A tryptophan on a helix, with leucine and isoleucine side chains nearby, is the landmark of this site on a DNA-binding NarL/FixJ family response regulator from Herbihabitans rhizosphaerae. Every structure and binding outcome here is computed rather than measured.

Target sequence: MTCSGRRAAIRSSTLPITVAMRNDLLRGGLEKMLDALGMTEVASRRDLRGGLDTARGRSVLIARLAEVDGATVADLRAAVRAGMRVLLLVADGDLELVEPGWVLDGVGYLGVDDLDERALHNALCGTDGASSLPSGLARWLPAILRQRATAASAAPRLTPRERQVLALLVEGLSNKQIARRLRISEHGAKRLVANILAKLDCPNRTLAVARAVRDGVV

Starting minibinder: GSLSLTYRDPKTGKRARIFITWSSKSPEITLDLVDEKGKTKRVKLLKDASPDEMDDAVLDFLA

Structure prediction before any mutation:
């Protein structure tokens, strides 16, 4: 059974939907698209935890991959096994924030860059594992996550100085500003930032900051 | 559509940034690979490429 534009494949009044994510703009955009599709039973929550606490067994949970972590991954798996349909939005960079050991089997994926009413409608059909991602990419993502899980288990802890620098990165300070705040050379600040990136297994400071904020490291 | 991610070869620890792009107008996806030294390569694969084909493209670049 496929959802290829048949309006009858999704009855707007028969499917409870919870939209749960921190990003207000994306959450609002999804609410608007769901309204345009005629979905009348939509609940919104400001984060994944709230969505998991609210969503009921045979409903749809729309959430963002970037918010999935160790505290929520087991609950997501249990919800899927209990019949909840889970649709994870995937944005640029989201996979670099995914932690080891996460279970993604049985969930749908929808790329944020390709998100529109038709893509959302097709994903909500649920009959073919629908997603805005090419099928090859959708099959590849779990393998990447397993590979990253293996690598991440060996990450060393940050020193007190490195935690201090990470906190300043989260505040948005440049290497020059960090150097000034800590009374060290700009070269020394750059080295500390590079050490932090290496220890966190992050390719750039933007991802290190996002990870630190999400995980509450600082 | 697009995504970016970091891929790591567990045997060597070498990493690539991968910029993945696709559109409804093409049967292919494009992988733009960048290693830690700034070397780049563009690979095109079919949208239904297997995980092994995806892995091979990146691991060959990192080799």
């Amino acid at each position: 059974m496929t959802c290829s534009g048949r309006r009858a494949a999704i009855r707007s009044s028969t499917l409870p939907i919870t939209v749960a994510m921190r990003n207000d703009l994306l959450r609002g955009g999804l609410e608007k698209m769901l309204d345009a599709l005629g979905m009348t039973e939509v609940a919104s929550r400001r984060d994944l935890r709230g969505g998991l606490d609210t969503a009921r067994g045979r409903s749809v949970l729309i959430a963002r991959l970037a918010e999935v972590d160790g505290a929520t991954v087991a609950d997501l798996r249990a919800a899927v096994r209990a019949g909840m349909r889970v649709l994870l939005l995937v944005a640029d960079g989201d996979l670099e924030l995914v932690e080891p050991g996460w279970v993604l089997d049985g969930v749908g994926y929808l790329g944020v860059d390709d998100l529109d009413e038709r893509a959302l409608h097709n994903a909500l059909c649920g009959t073919d594992g629908a997603s805005s991602l090419p099928s090859g990419l959708a099959r590849w993502l779990p393998a990447i996550l397993r590979q990253r899980a293996t690598a991440a288990s060996a990450a060393p802890r940050l020193t007190p100085r490195e935690r201090q620098v990470l906190a300043l990165l989260v505040e948005g300070l440049s290497n020059k500003q960090i150097a000034r705040r800590l009374r060290i050379s700009e070269h020394g600040a750059k080295r500390l930032v590079a050490n932090i990136l290496a220890k966190l297994d992050c390719p750039n400071r933007t991802l290190a900051v996002a990870r630190a904020v999400r995980d509450g490291v600082v | 559509g697009s995504l970016s991610l970091t891929y790591r070869d567990p045997k060597t620890g070498k990493r690539a940034r991968i910029f993945i792009t696709w559109s409804s107008k093409s049967p292919e996806i494009t992988l733009d690979l960048v290693d830690e030294k700034g070397k780049t390569k563009r690979v095109k694969l079919l949208k239904d490429a297997s995980p092994d084909e995806m892995d091979d493209a990146v691991l060959d670049f990192l080799a």

The binder has 63 residues, so higher residue numbers always belong to the target. Its first strand runs along target Val90 to Glu96, its second covers Leu137, and its helix rests against that tryptophan, Trp140. Each candidate is made from and compared with the baseline, the best design so far.

Q: What does S4Y+R15N+I20R do to the starting design?

A: Predicted affinity falls. In the baseline, Ser4 hydrogen-bonds to target Asp92, Ile20 rests on Leu137, and Arg15 has no steady partner. The candidate cannot be placed reliably, but a charge beside nonpolar Leu137 is a plausible cost.

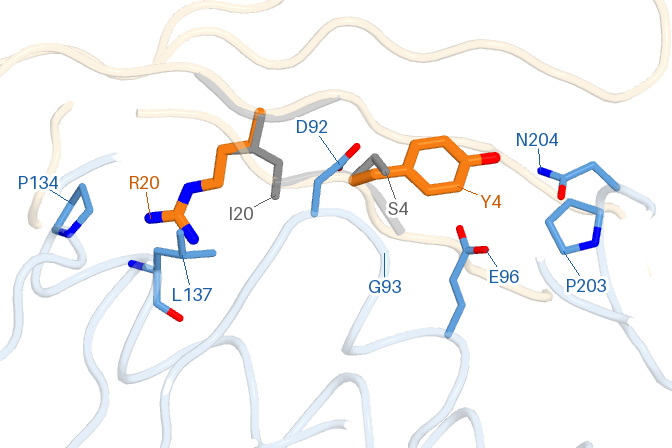
S4Y and I20R on the earlier pose near target Asp92 and Leu137, with old side chains gray, new ones orange and target residues blue. In every panel, a dashed line is a polar contact in that particular model; only those that persist from model to model count as bonds in the text.

Q: How does S4F+I20V fare?

A: It is computed to be unfavorable, with no dependable binding geometry. Phenylalanine lacks the hydroxyl that Ser4 offers target Asp92, and valine has less reach toward Leu137 than isoleucine. Either loss could matter.

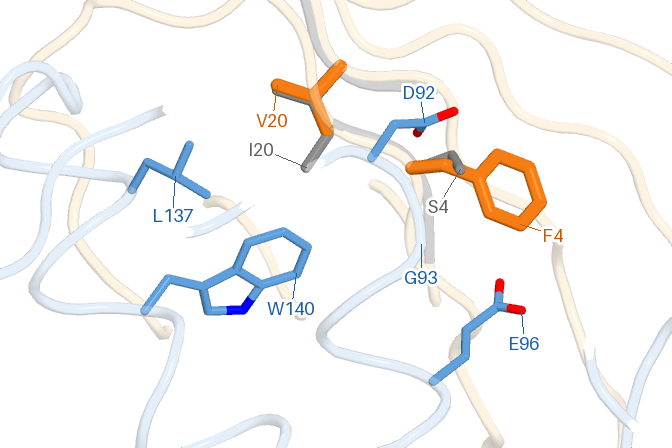
S4F and I20V on the earlier pose, near target Asp92 and Leu137.

Q: What follows from S4N+L5R+K47L?

A: Predicted affinity falls, and the new contacts are uncertain. Baseline Leu5 lies against target Leu95 and Ile144, a greasy patch that probably suits arginine poorly. The candidate also alters Ser4 beside Asp92 and loop residue Lys47, which touches Pro134 and bonds to the Gly136 backbone.

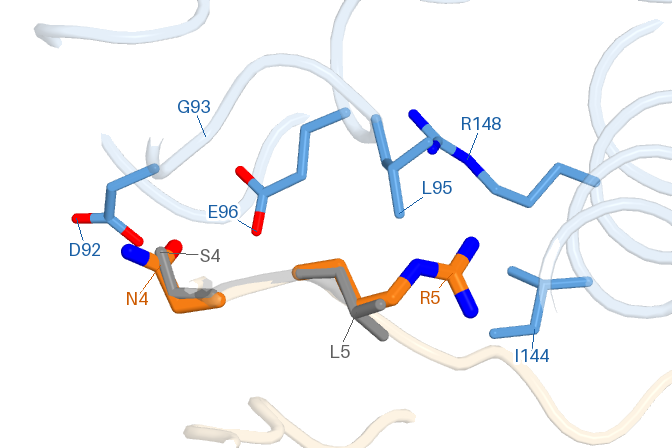
L5R and S4N on the earlier pose, near target Asp92, Leu95 and Ile144.

Q: Does T6V+R17K+A49D help or hurt?

A: The set is computed to be unfavorable. Baseline Thr6 hydrogen-bonds to target Glu96, Arg17 forms a salt bridge with it, and the Ala49 backbone bonds to Arg139. Valine removes a hydroxyl and lysine shortens the charged arm, but with no clear pose the cause stays open.

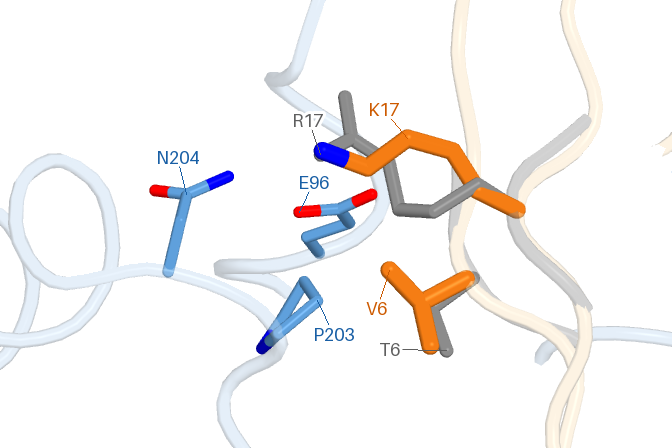
T6V and R17K on the earlier pose, near target Glu96.

Q: What about L3Y+S50E?

A: Predicted affinity falls. Leu3 nestles against target Val90 and Ala91, whereas loop residue Ser50 only grazes Arg139. A larger ring with a polar tip may fit poorly at position 3, though the model is too uncertain to show it.

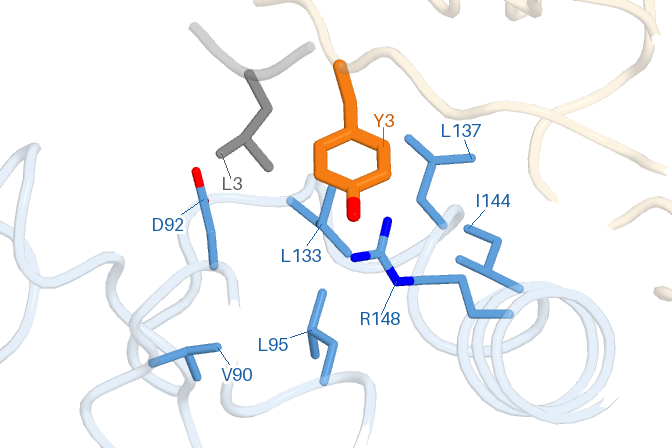
L3Y near target Val90, Leu95 and Leu133.

Q: How does R17V+W22N+A49N compare?

A: This candidate is computed to be unfavorable and finds no convincing placement. Binder Trp22 covers target Leu133, Pro134 and Leu137 while hydrogen-bonding to Asp114, a span asparagine probably cannot match. Valine also forfeits Arg17's salt bridge to Glu96, and Ala49 changes beside Arg139.

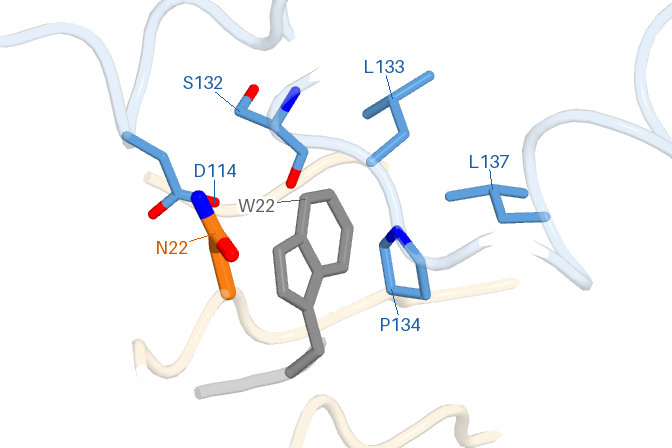
W22N on the earlier pose, near target Asp114, Pro134 and Leu137.

Q: What happens with G1H+I20G?

A: Predicted affinity falls, leaving the pose in doubt. Histidine adds bulk where the Gly1 backbone bonds to target Asp114. Glycine at position 20 removes the side chain covering Leu137 and may loosen the second strand.

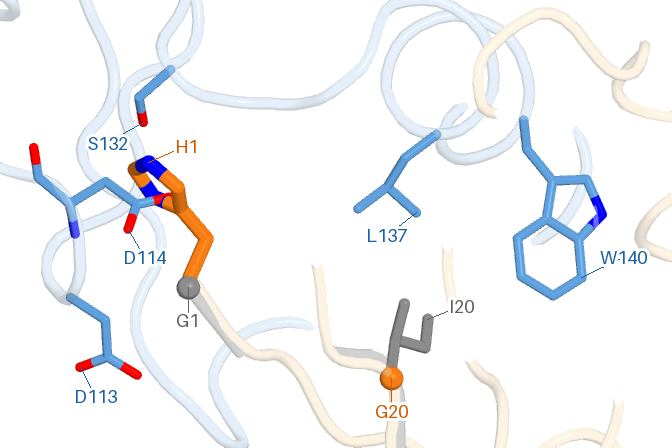
G1H and I20G on the earlier pose, near target Asp114 and Leu137.

Q: Where does R8K+M54F lead?

A: The pair is computed to be unfavorable. Baseline Arg8 contacts target Gln147 and Ala151, and helix residue Met54 fits against Gly136, Leu137 and Trp140. A rigid ring may follow that surface less well than flexible methionine, but no trustworthy pose confirms this.

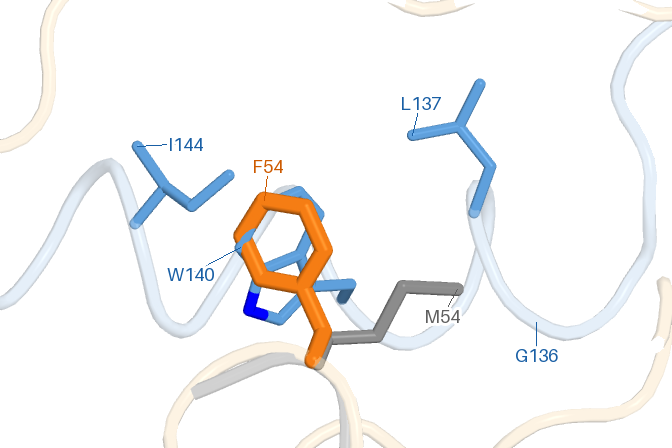
M54F on the earlier pose, near target Gly136, Leu137 and Trp140.

Q: What is the effect of L3V+D9E?

A: Predicted affinity falls, and the placement is unresolved. Asp9 only brushes target Gln147, so shortening Leu3 against Val90 and Ala91 seems the likelier cause. Together with the tyrosine candidate, this suggests that leucine's shape matters here.

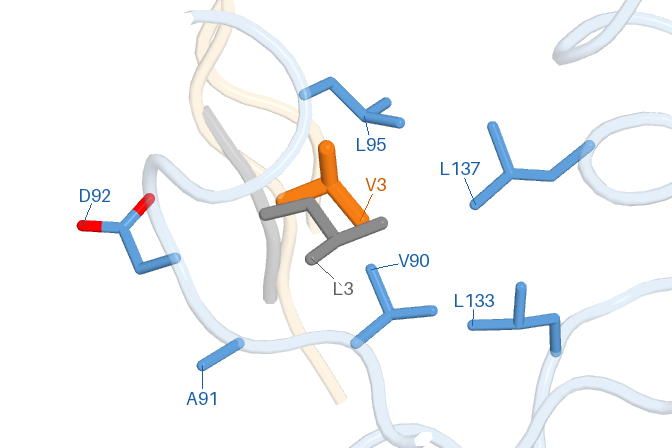
L3V on the earlier pose, near target Val90 and Ala91.

Q: How does L5F+R17K fare?

A: Predicted affinity rises, and this becomes the baseline. Phe5 keeps leucine's contacts with target Leu95 and Ile144 and also reaches Trp140. Lys17 hardly meets Glu96, giving up arginine's salt bridge. The added nonpolar packing plausibly outweighs that loss, although the swaps are not tested separately.

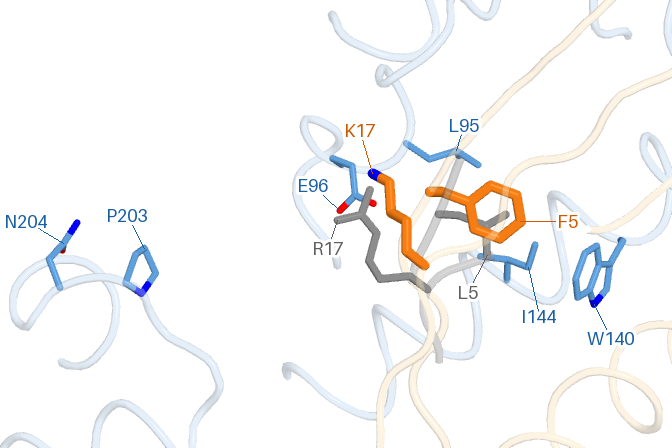
L5F and R17K near target Leu95, Glu96, Trp140 and Ile144.

Q: What does F5Y+Y7F+I29V do?

A: Predicted affinity falls sharply, with no reliable pose. Position 5 gains a hydroxyl amid target Leu95, Trp140 and Ile144, where burying it may be costly. Meanwhile Tyr7 loses its hydroxyl beside Trp140, and third-strand Ile29 shrinks against Pro134.

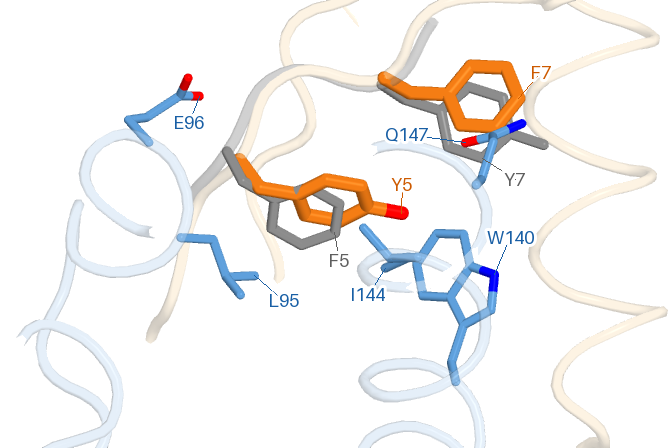
F5Y and Y7F on the earlier pose, near target Leu95, Trp140 and Ile144.

Q: And G1E+F5V+L31V?

A: It is computed to be strongly unfavorable, and its contacts cannot be assigned. Baseline Phe5 and Leu31 both lean on target Trp140, so the smaller valines may leave that ring poorly covered. Glu1 could also repel Asp114, the partner of glycine's backbone.

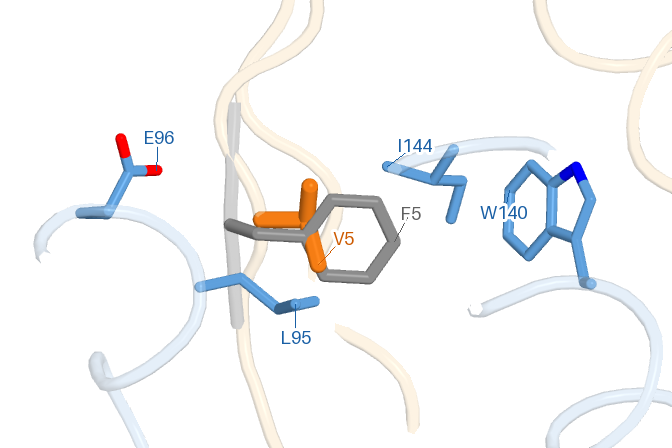
F5V on the earlier pose, near target Leu95, Trp140 and Ile144.

Q: What comes of T6L+K17R?

A: The pair is computed to be favorable and is carried forward. Leu6 loses threonine's side-chain hydrogen bond to target Glu96 but keeps the backbone one, while restored Arg17 forms salt bridges with Asp92 and Glu96.

The binder also shifts. Ser4 releases Asp92, and Ser2 trades Asp113 for backbone pairing with Tyr109 and Gly111, as between strands of a sheet. The gain may owe as much to this repositioning as to either side chain.

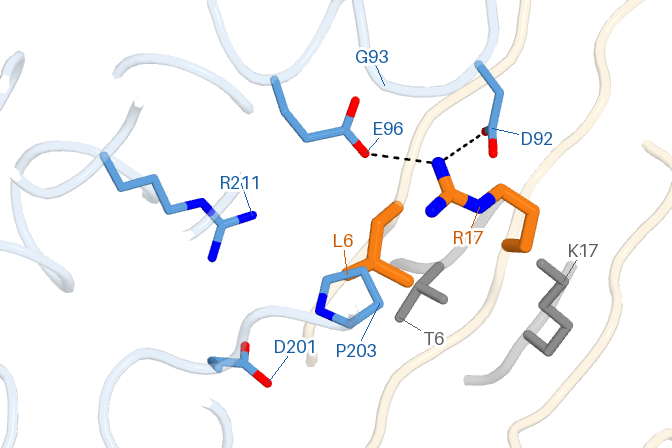
T6L and K17R near target Asp92 and Glu96.

Q: How does S4P+F5L+F19R compare?

A: Predicted affinity rises sharply, making this the baseline. Where Ser4 only skims the target, Pro4 presses against Val90, Ala91 and Asp92. Leu5 retains Leu95, Trp140 and Leu141 but lets go of Ile144. On the second strand, Arg19 forms a salt bridge with Asp114, whereas Phe19 has no lasting contact.

Nearby, Leu3 gains packing against Tyr109, and Leu6 against Glu96. Proline's compact, rigid ring and the new charge pair are both plausible contributors.

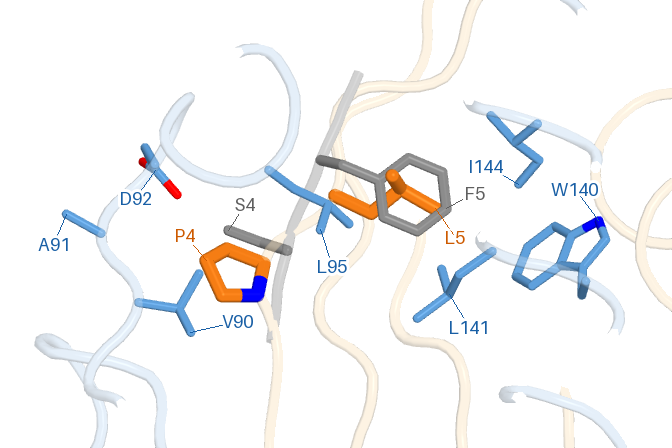
F5L and S4P near target Val90, Asp92, Leu95 and Trp140.

Q: Does S2P+R15H help or hurt?

A: It is computed to be strongly unfavorable, with no settled geometry. Ser2 pairs with the target backbone from Tyr109 to Gly111 and hydrogen-bonds to Asp114, while Arg15 scarcely reaches Asp201. Proline has neither a backbone NH nor a hydroxyl, so it probably disrupts serine's network.

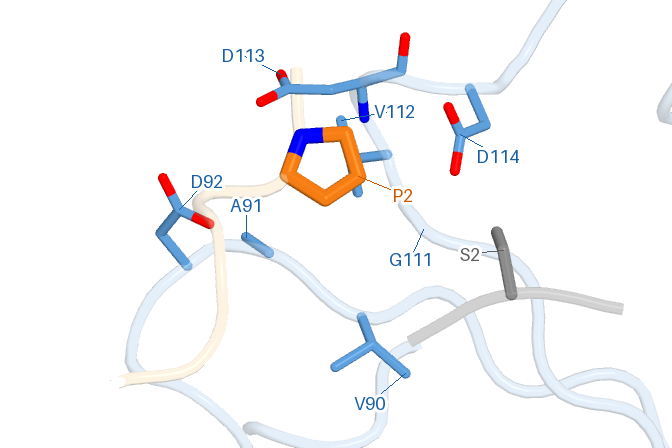
S2P on the earlier pose, near target Gly111 and Asp114.

Q: What happens with P4S+R19P?

A: Predicted affinity falls steeply. Ser4 touches target Asp92 and bonds to it through the backbone, but loses proline's packing against Val90 and Ala91. Pro19 offers nothing in place of the Asp114 salt bridge and may distort its strand. The binder moves, and Ser2 loses its backbone pairing with Tyr109 to Gly111.

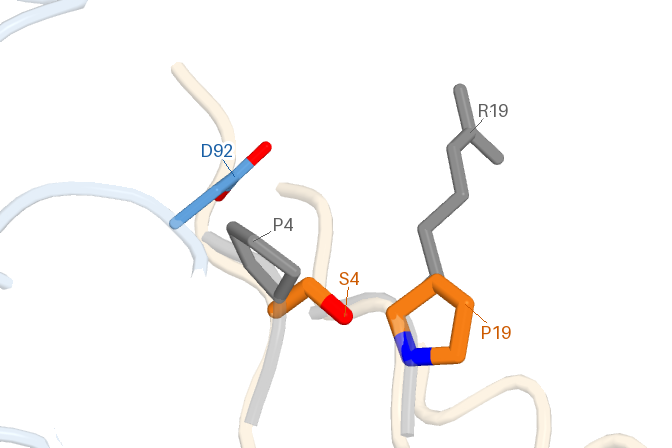
P4S and R19P with target Asp92, the old binder laid onto the new pose.

Q: What about P4W+R15K?

A: The candidate is computed to be strongly unfavorable and cannot be positioned with confidence. Arg15 is only marginally near target Asp201, so the likelier problem is bulky tryptophan where Pro4 fits against Val90, Ala91 and Asp92.

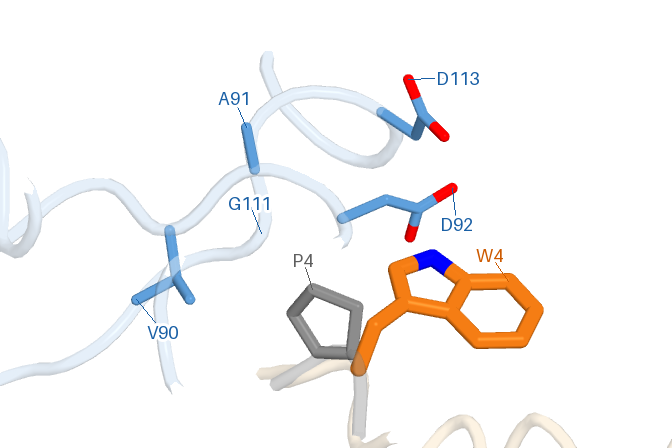
P4W on the earlier pose, near target Val90, Ala91 and Asp92.

The best design overall carries S4P+T6L+F19R, with positions 5 and 17 back at their starting residues. Its modelled interface is confident, and its predicted affinity is far above that of the start.

Final sequence: GSLPLLYRDPKTGKRARIRITWSSKSPEITLDLVDEKGKTKRVKLLKDASPDEMDDAVLDFLA

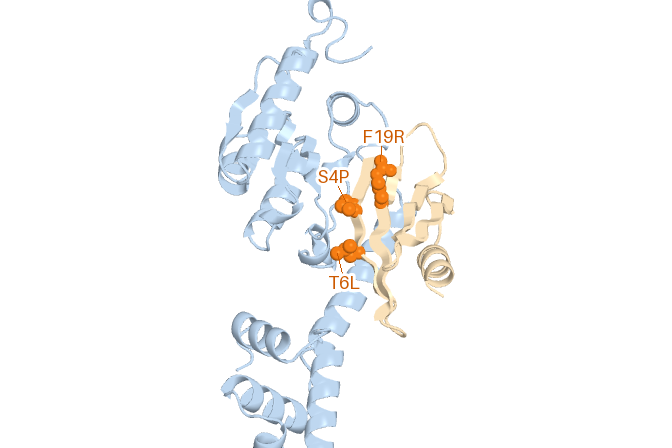
The final complex, with the target pale blue, the binder pale orange and the side chains from S4P+T6L+F19R as orange spheres.

For this target, the predictions favor a first strand that combines backbone pairing with close nonpolar packing. Ser2 supplies hydrogen bonds to target Tyr109 through Gly111, Leu3 and compact Pro4 cover Val90, and Leu6 lies against Glu96. Position 5 suits leucine or phenylalanine beside Leu95 and Trp140, and Arg19 supplies a positive charge for Asp114.

They also favor keeping the target's helix well covered, with Ile20, Trp22 and Ile29 over Leu137, and Tyr7, Leu31, Met54 and Val58 around Trp140, which hydrogen-bonds to Asp55. Because every swap comes with others, advice on single positions remains an inference. The predictions argue against proline at binder positions 2 or 19, aromatic bulk at 3, 4 or 54, polar or charged groups at 5, 20 or 22, and smaller side chains in place of Leu3, Leu5, Ile20, Ile29 or Leu31.